# Mutational analysis of a minibinder against Coq4

The target was the coenzyme Q (ubiquinone) biosynthesis protein Coq4 from Limnothrix.

Target sequence: MQKLPSLQFSGQLFSAETLFQWVDRLSDRLGLSQPPVVTREQLQACPPQSLGREWIELVTRHGYPLLTSGPRRKQLHDAIHVLTGYGTDDWGELEVQVFLLGCKFRHLHLPIVAGLLRRLGRSGQLTGPWRDRVQAAYRRGQAAADTFDPDNWPAEYLLDMPVVTVRECLGIPAQ

Starting binder sequence: MHTDEEVVEAYKEAKKLYNEAKKEYKDNPDEFDDFAMEYYDILSLWYDKLTPKQLELVYRLEQ

A model of the two together, with the target as the first chain:
């Protein structure tokens, strides 16, 4: 989920800068920070319908920063939304996180999933066959697991390729 | 960070940061949830770098 942390909090004096500073401190302390994997200029130069173009258009449309610090997986996160087609709202972020669990299970992602489910429940968005929707995302990740490594996939070498072609090459099933 | 002692200290510093954020966002649960998601995601990547022994040490420090 990409929330636009801004001065629009209800009378609270918090900023996106504060959240990013905490994340950067943690990444630095744990030795996980890496140089930029991609640049805005690289993505902007990519042809229409390519991974790179869809990626820069996604972050631009939603007012997200292009992440150029922190771990590789964090820097590539929004590209996962491009590849999977899952939205950037709370539901889409839940689907991405469950998909990633299917690709590479990590017990620490369970609190993330629980938190997103709790948020969706509080906002009245946990309706209909939501369990099937979650299960479908998990099984899609399992199907991709043999060929797709969300930590190490070579995004920067695939930027010019059509998204459909990248998804197929990475073994990510269509929705 | 490769020694057992360095790993334990790094975890304690990460937990300290978590507790500081919990205090900072105590009246803003959605903002704390955003921090917590990032915290757990980053920690999961760090856990992948640990030896089995080091991971067991860290598990004992989890609450």
């Amino acid at each position: 989920m990409q929330k636009l942390p801004s001065l629009q909090f209800s009378g609270q004096l918090f900023s996106a800068e504060t959240l990013f500073q905490w994340v950067d401190r943690l990444s630095d302390r744990l030795g996980l920070s890496q140089p930029p994997v991609v640049t805005r200029e690289q993505l902007q130069a990519c042809p229409p319908q390519s991974l790179g173009r869809e990626w820069i258009e996604l972050v631009t449309r939603h007012g997200y920063p292009l992440l150029t610090s922190g771990p590789r997986r964090k820097q590539l996160h929004d590209a996962i939304h491009v590849l999977t087609g899952y939205g950037t709202d709370d539901w889409g972020e839940l689907e991405v996180q469950v998909f990633l669990l299917g690709c590479k299970f990590r017990h620490l992602h369970l609190p993330i999933v629980a938190g997103l489910l709790r948020r969706l429940g509080r906002s009245g968005q946990l309706t209909g066959p939501w369990r099937d929707r979650v299960q479908a995302a998990y099984r899609r990740g399992q199907a991709a697991a043999d060929t797709f490594d969300p930590d190490n996939w070579p995004a920067e070498y695939l930027l010019d390729m059509p998204v459909v072609t990248v998804r197929e090459c990475l073994g990510i099933p269509a929705q | 960070m490769h020694t057992d002692e360095e790993v334990v200290e790094a975890y304690k510093e990460a937990k300290k940061l978590y507790n500081e954020a919990k205090k900072e966002y105590k009246d803003n649960p959605d903002e704390f949830d955003d921090f917590a998601m990032e915290y757990y995601d980053i920690l999961s990547l760090w856990y992948d770098k640990l030896t089995p022994k080091q991971l067991e040490l860290v598990y004992r420090l989890e609450q």

All structures and binding effects described here were computed, and would require experiments to confirm them.

## Round 1: E13Y, Y40F and D48Y

When mutated by E13Y, Y40F and D48Y, the binder was predicted to bind about as strongly as before. Y13 and Y48 exchanged salt bridges with target R29 and R106 for packing against those arginines. F40 kept the tyrosine's contacts with target L108, P111 and I112, suggesting that the hydroxyl mattered little. The starting sequence remained the working design.

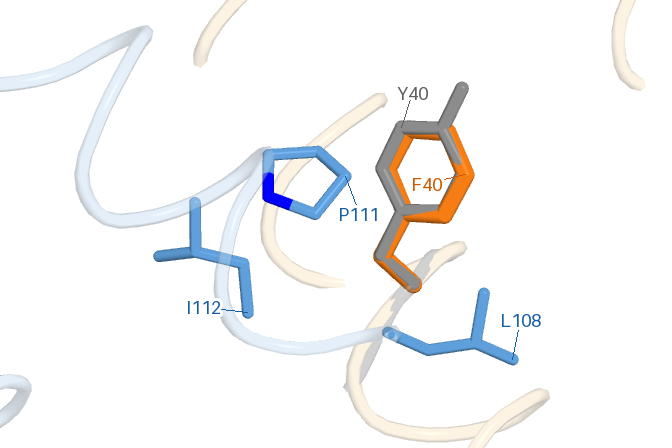
Y40F beside target L108, P111 and I112, with the old side chain in gray, the new one in orange and target residues in blue. Here and below, any dashes link polar atoms that lie close in one sampled model; the description keeps to bonds found in a majority of the models.

## Round 2: S44A

S44A amounted to a predicted upgrade to binding and entered the working design. Serine had hydrogen-bonded to target R73 and H109, whereas alanine rested against target R106, L108 and H109. Since the gain came despite lost polar contacts, this site appeared to suit a small nonpolar group.

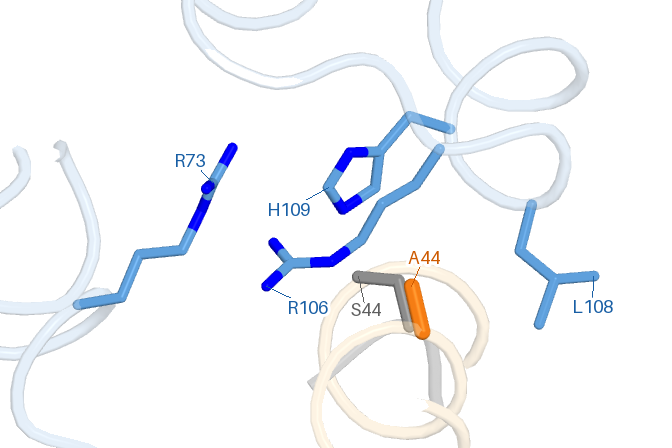
S44A with target R73, R106, L108 and H109.

## Round 3: L17D, M37Y and A44Y

According to the prediction, the variant with L17D, M37Y and A44Y bound worse than the working design, and it was discarded. D17 gained a salt bridge with target R29 but lost leucine's packing against R25 and L26, while Y37 added hydrogen bonds to target E93 and Q97. Y44 took over the contacts of binder Y40 with target P111 and I112. Crowding at position 44 or lost hydrophobic contact at 17 could have been responsible.

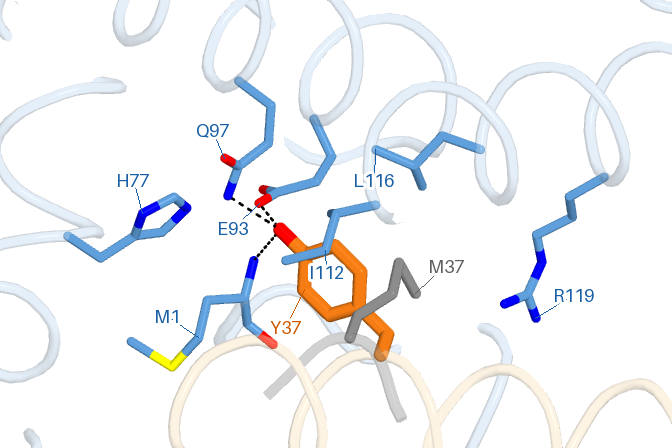
M37Y amid target residues including E93, Q97, I112 and L116.

## Round 4: E20R, Y47F and D48N

The variant with E20R, Y47F and D48N probably bound about as strongly as the working design, the modelling indicated, and was not retained. R20 stayed against target W22 without glutamate's salt bridge to R25, N48 only grazed target R106, and F47 still met target L108. Neither lost salt bridge seemed essential.

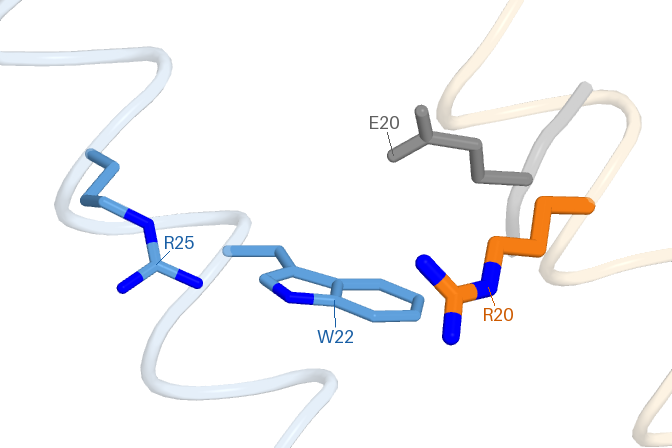
E20R near target W22 and R25.

## Round 5: A21V and E24L

Carrying A21V and E24L, the binder outperformed the working design in predicted binding, and both mutations were kept. V21 reached target W22, where alanine had made no stable contact, and L24 replaced a charged side chain against the same ring. Better hydrophobic coverage was a plausible cause, although the individual contributions were not separated.

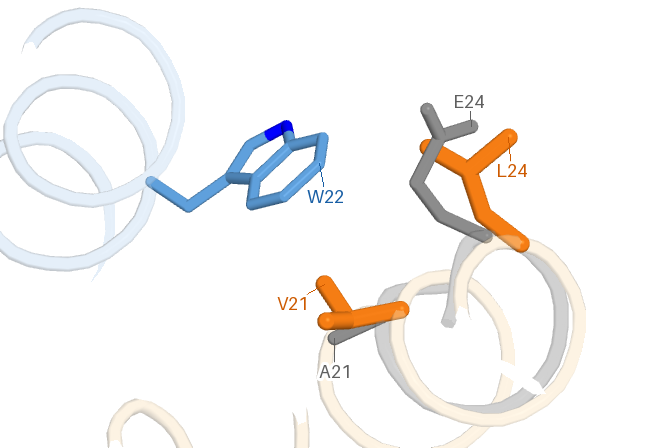
A21V and E24L beside target W22.

## Round 6: A10V

A10V rendered the binder neither more nor less potent in the prediction and was left out. Alanine had only brushed target R29 and L30, and valine settled against both, but the closer contact brought no evident benefit.

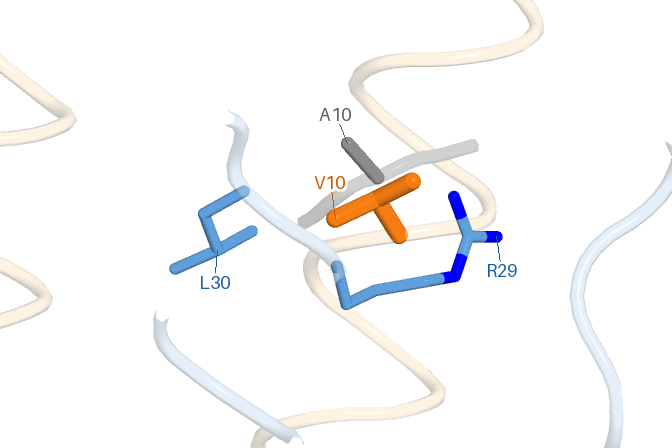
A10V next to target R29 and L30.

## Round 7: K49W

With K49W introduced, the binder was expected to bind about as strongly, so lysine stayed. The lysine had lain against target L32, which tryptophan scarcely reached. A larger hydrophobic side chain did not automatically make more contact.

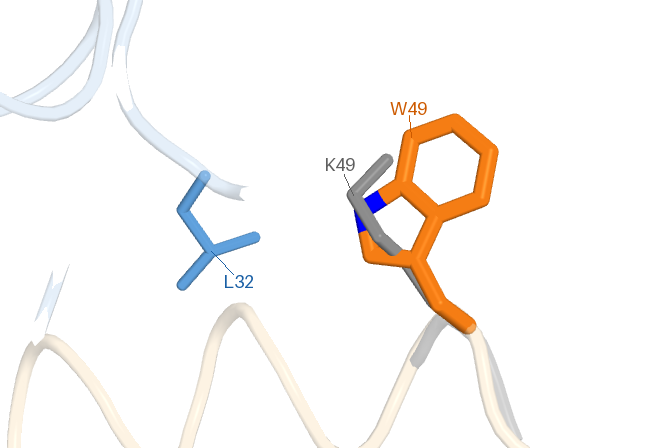
K49W with target L32.

## Round 8: H2F, M37F and D41E

Together, H2F, M37F and D41E represented a computed upgrade to binding and joined the working design. Unlike histidine, F2 made steady contact, lying against target M1 and L30. F37 preserved methionine's contacts with target I112 and L116 and added G115, whose lack of a side chain can leave room for a ring. E41 kept the salt bridge to target R73 and hydrogen bond to H109, and also reached Q97 and I112. This round alone could not apportion the gain.

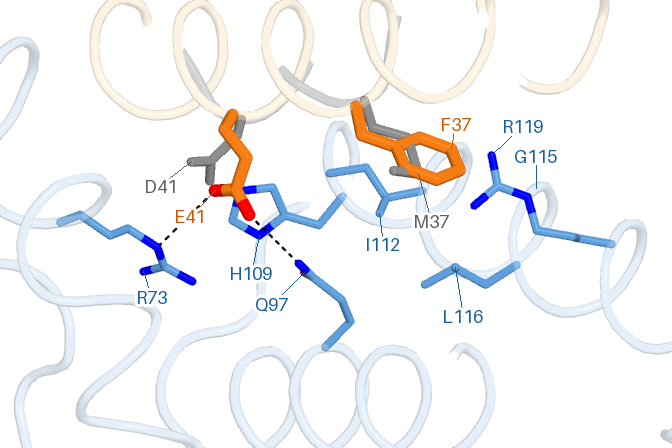
D41E and M37F among target residues including R73, Q97, H109, I112, G115 and L116.

## Round 9: E20Q

By the prediction, the E20Q variant bound much like the working design, and it was not adopted. Glutamate had touched target L7, whereas glutamine found no lasting partner, implying that position 20 contributed little.

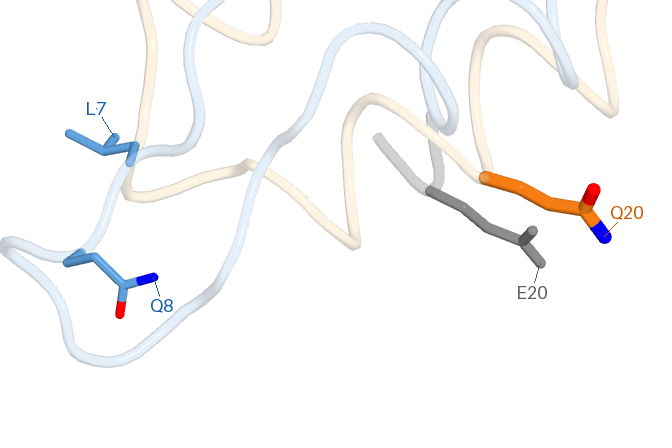
E20Q near target L7 and Q8.

## Round 10: K23N and E41K

The variant with K23N and E41K was modelled as likely to bind about equally well, leaving the working design unchanged. Position 23 had no stable target contact in either form. K41 still touched target I112 but lost the salt bridge to R73 and the hydrogen bonds to Q97 and H109. The contacts did not explain why this charge reversal was tolerated.

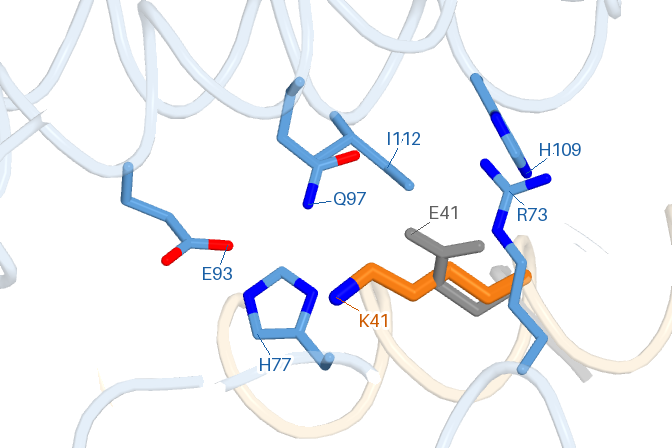
E41K with target R73, H77, E93, Q97, H109 and I112.

## Round 11: V21N and L45W

Bearing V21N and L45W, the binder underperformed the working design in computed binding and was rejected. Valine had packed against target L19, while the polar N21 merely skimmed target W22. W45 kept leucine's contacts with target L32 and P71, lost R73, and spread onto S33, Q34 and G70. Either weaker hydrophobic packing at 21 or excess bulk at 45 might have caused the decline.

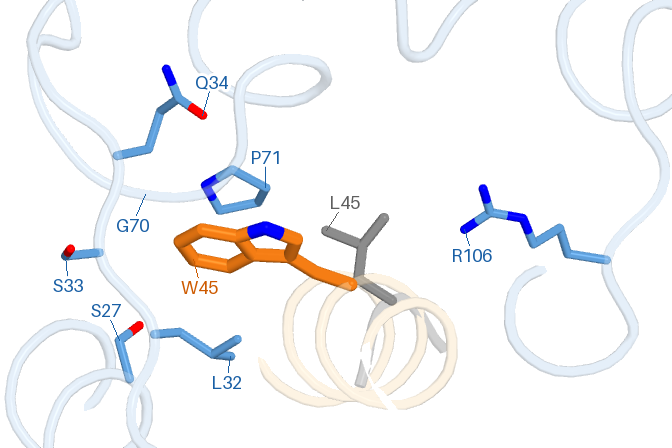
L45W amid target residues including L32, S33, Q34, G70 and P71.

## Round 12: F35V and E38F

F35V and E38F made the binder less potent in predicted binding, and neither was kept. Both original residues had rested on target V23. V35 instead met target L19 and W22, and F38 contacted target L19, F20, V23 and K74. Binder Y39 and E41 lost contacts nearby, so moving the aromatic bulk may have disturbed the seating of the second helix.

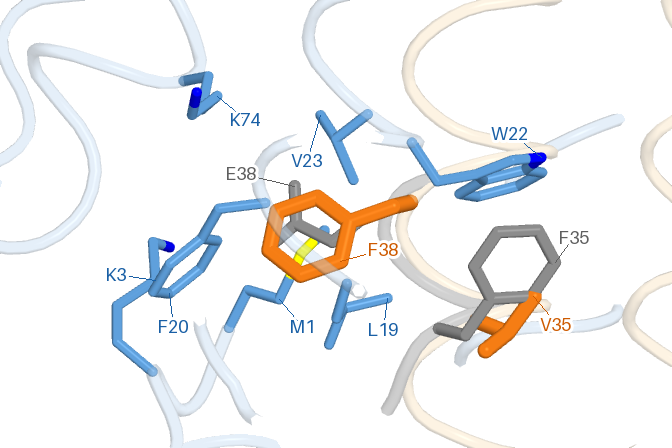
F35V and E38F with target residues including L19, F20, W22, V23 and K74.

## Round 13: F2L, Y39P and A44P

Once mutated by F2L, Y39P and A44P, the binder was predicted to bind far less strongly, and the variant was dropped. F2 had contacted target M1 and L30, Y39 target L26, and A44 target R106, L108 and H109, but no reliable bound arrangement emerged for comparison. Proline lacks the backbone amide hydrogen that helices depend on, so disruption of the second helix was the likeliest explanation.

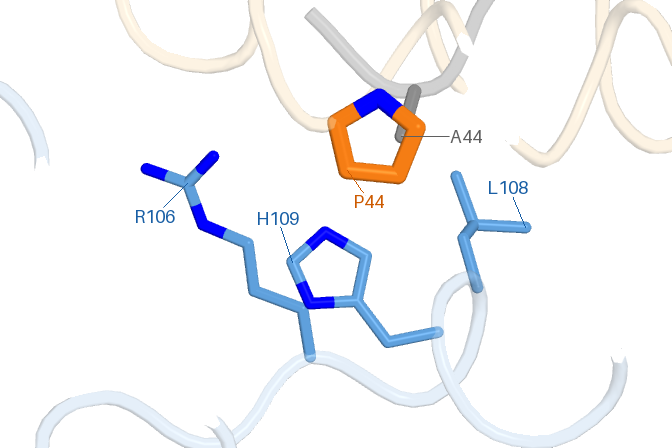
The site of A44P with target R106, L108 and H109.

## Round 14: E6Q, Y40N and A44S

The combination of E6Q, Y40N and A44S counted as a predicted downgrade to binding and was set aside. Position 6 remained marginally in touch with target R29. N40 kept contact with target I112 but lost L108 and P111, and S44 regained a hydrogen bond to target H109. Restoring serine undid the favorable mutation of round 2, and removing the ring at 40 may have added to the cost.

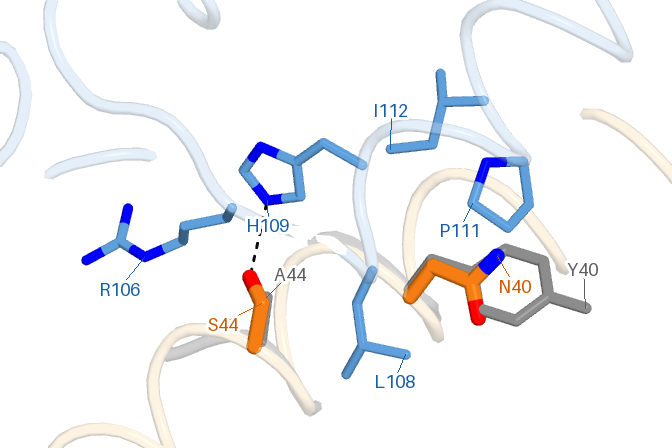
Y40N and A44S beside target R106, L108, H109, P111 and I112.

## Round 15: E41D

According to the calculation, the E41D variant bound no differently, in essence, from the working design, which kept glutamate. Aspartate maintained the interactions with target R73 and H109 but no longer reached Q97 or I112. This suggested that the gain in round 8 owed more to H2F, M37F or both.

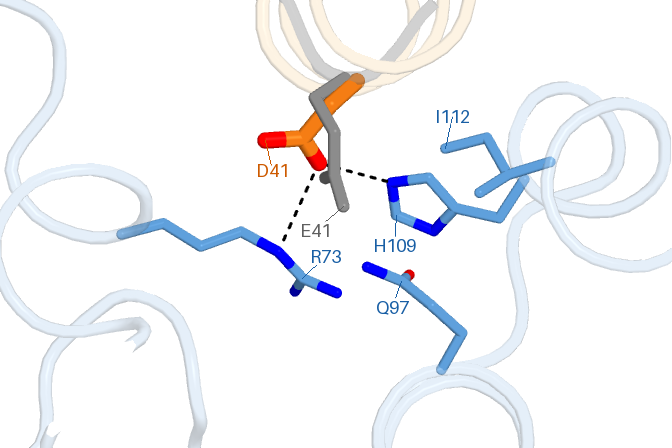
E41D with target R73, Q97, H109 and I112.

## Round 16: E6Y

The E6Y variant was expected to bind roughly as strongly as the working design and was not taken forward. Glutamate had hardly met target R29, whereas tyrosine packed against it and hydrogen-bonded to the backbone of R29 and L30. Contacts lost by binder F2, Y40 and E41 may have offset these additions.

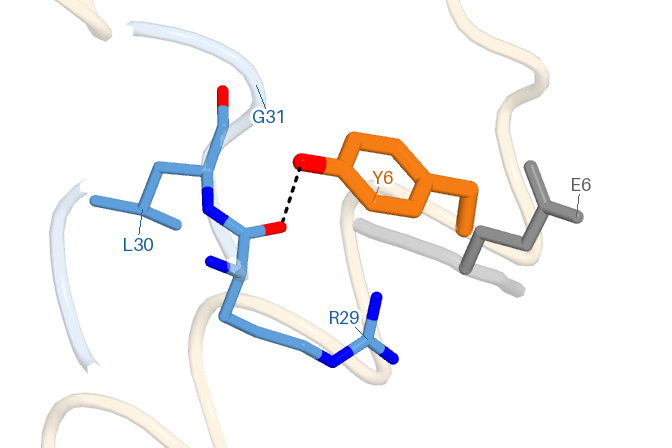
E6Y near target R29, L30 and G31.

## The final design and the preferences of Coq4

The best design was that of round 8, which carried H2F, A21V, E24L, M37F, D41E and S44A. It was predicted to bind far better than the starting binder, through a confidently modelled interface.

Final binder sequence: MFTDEEVVEAYKEAKKLYNEVKKLYKDNPDEFDDFAFEYYEILALWYDKLTPKQLELVYRLEQ

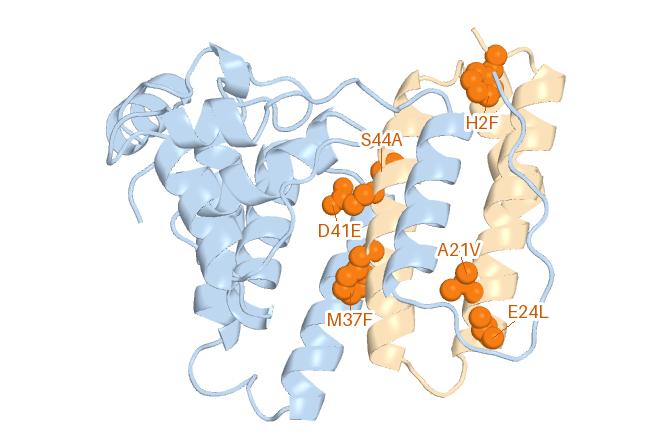
The final complex, with the target in pale blue, the binder in pale orange and side chains that differ from the start as orange spheres.

The predictions favored well-fitted hydrophobic packing in two regions. On the binder's first helix, L17, V21, L24 and Y25 covered a patch formed by target L7, F9, L13, F14, L19 and W22. On the second, aromatic rings at 37 and 40 and a small alanine at 44 lay along target residues 106 to 116, with S44A the only gain traced to a single mutation. Binder F2, F35, Y39, I42, L45 and W46 supplied further nonpolar contact with target V23, L26, L30 and L32.

Acidic binder residues D30, D33 and D34 paired with target R118, R119 and R122 but were never varied, while charges at binder positions 6, 13, 20, 41, 48 and 49 appeared replaceable. The predictions argued most strongly against prolines in the second helix. More tentatively, because the mutations came in groups, they disfavored small polar residues at 17, 21 and 40, large aromatics at 44 and 45, and moving the ring from 35 to 38.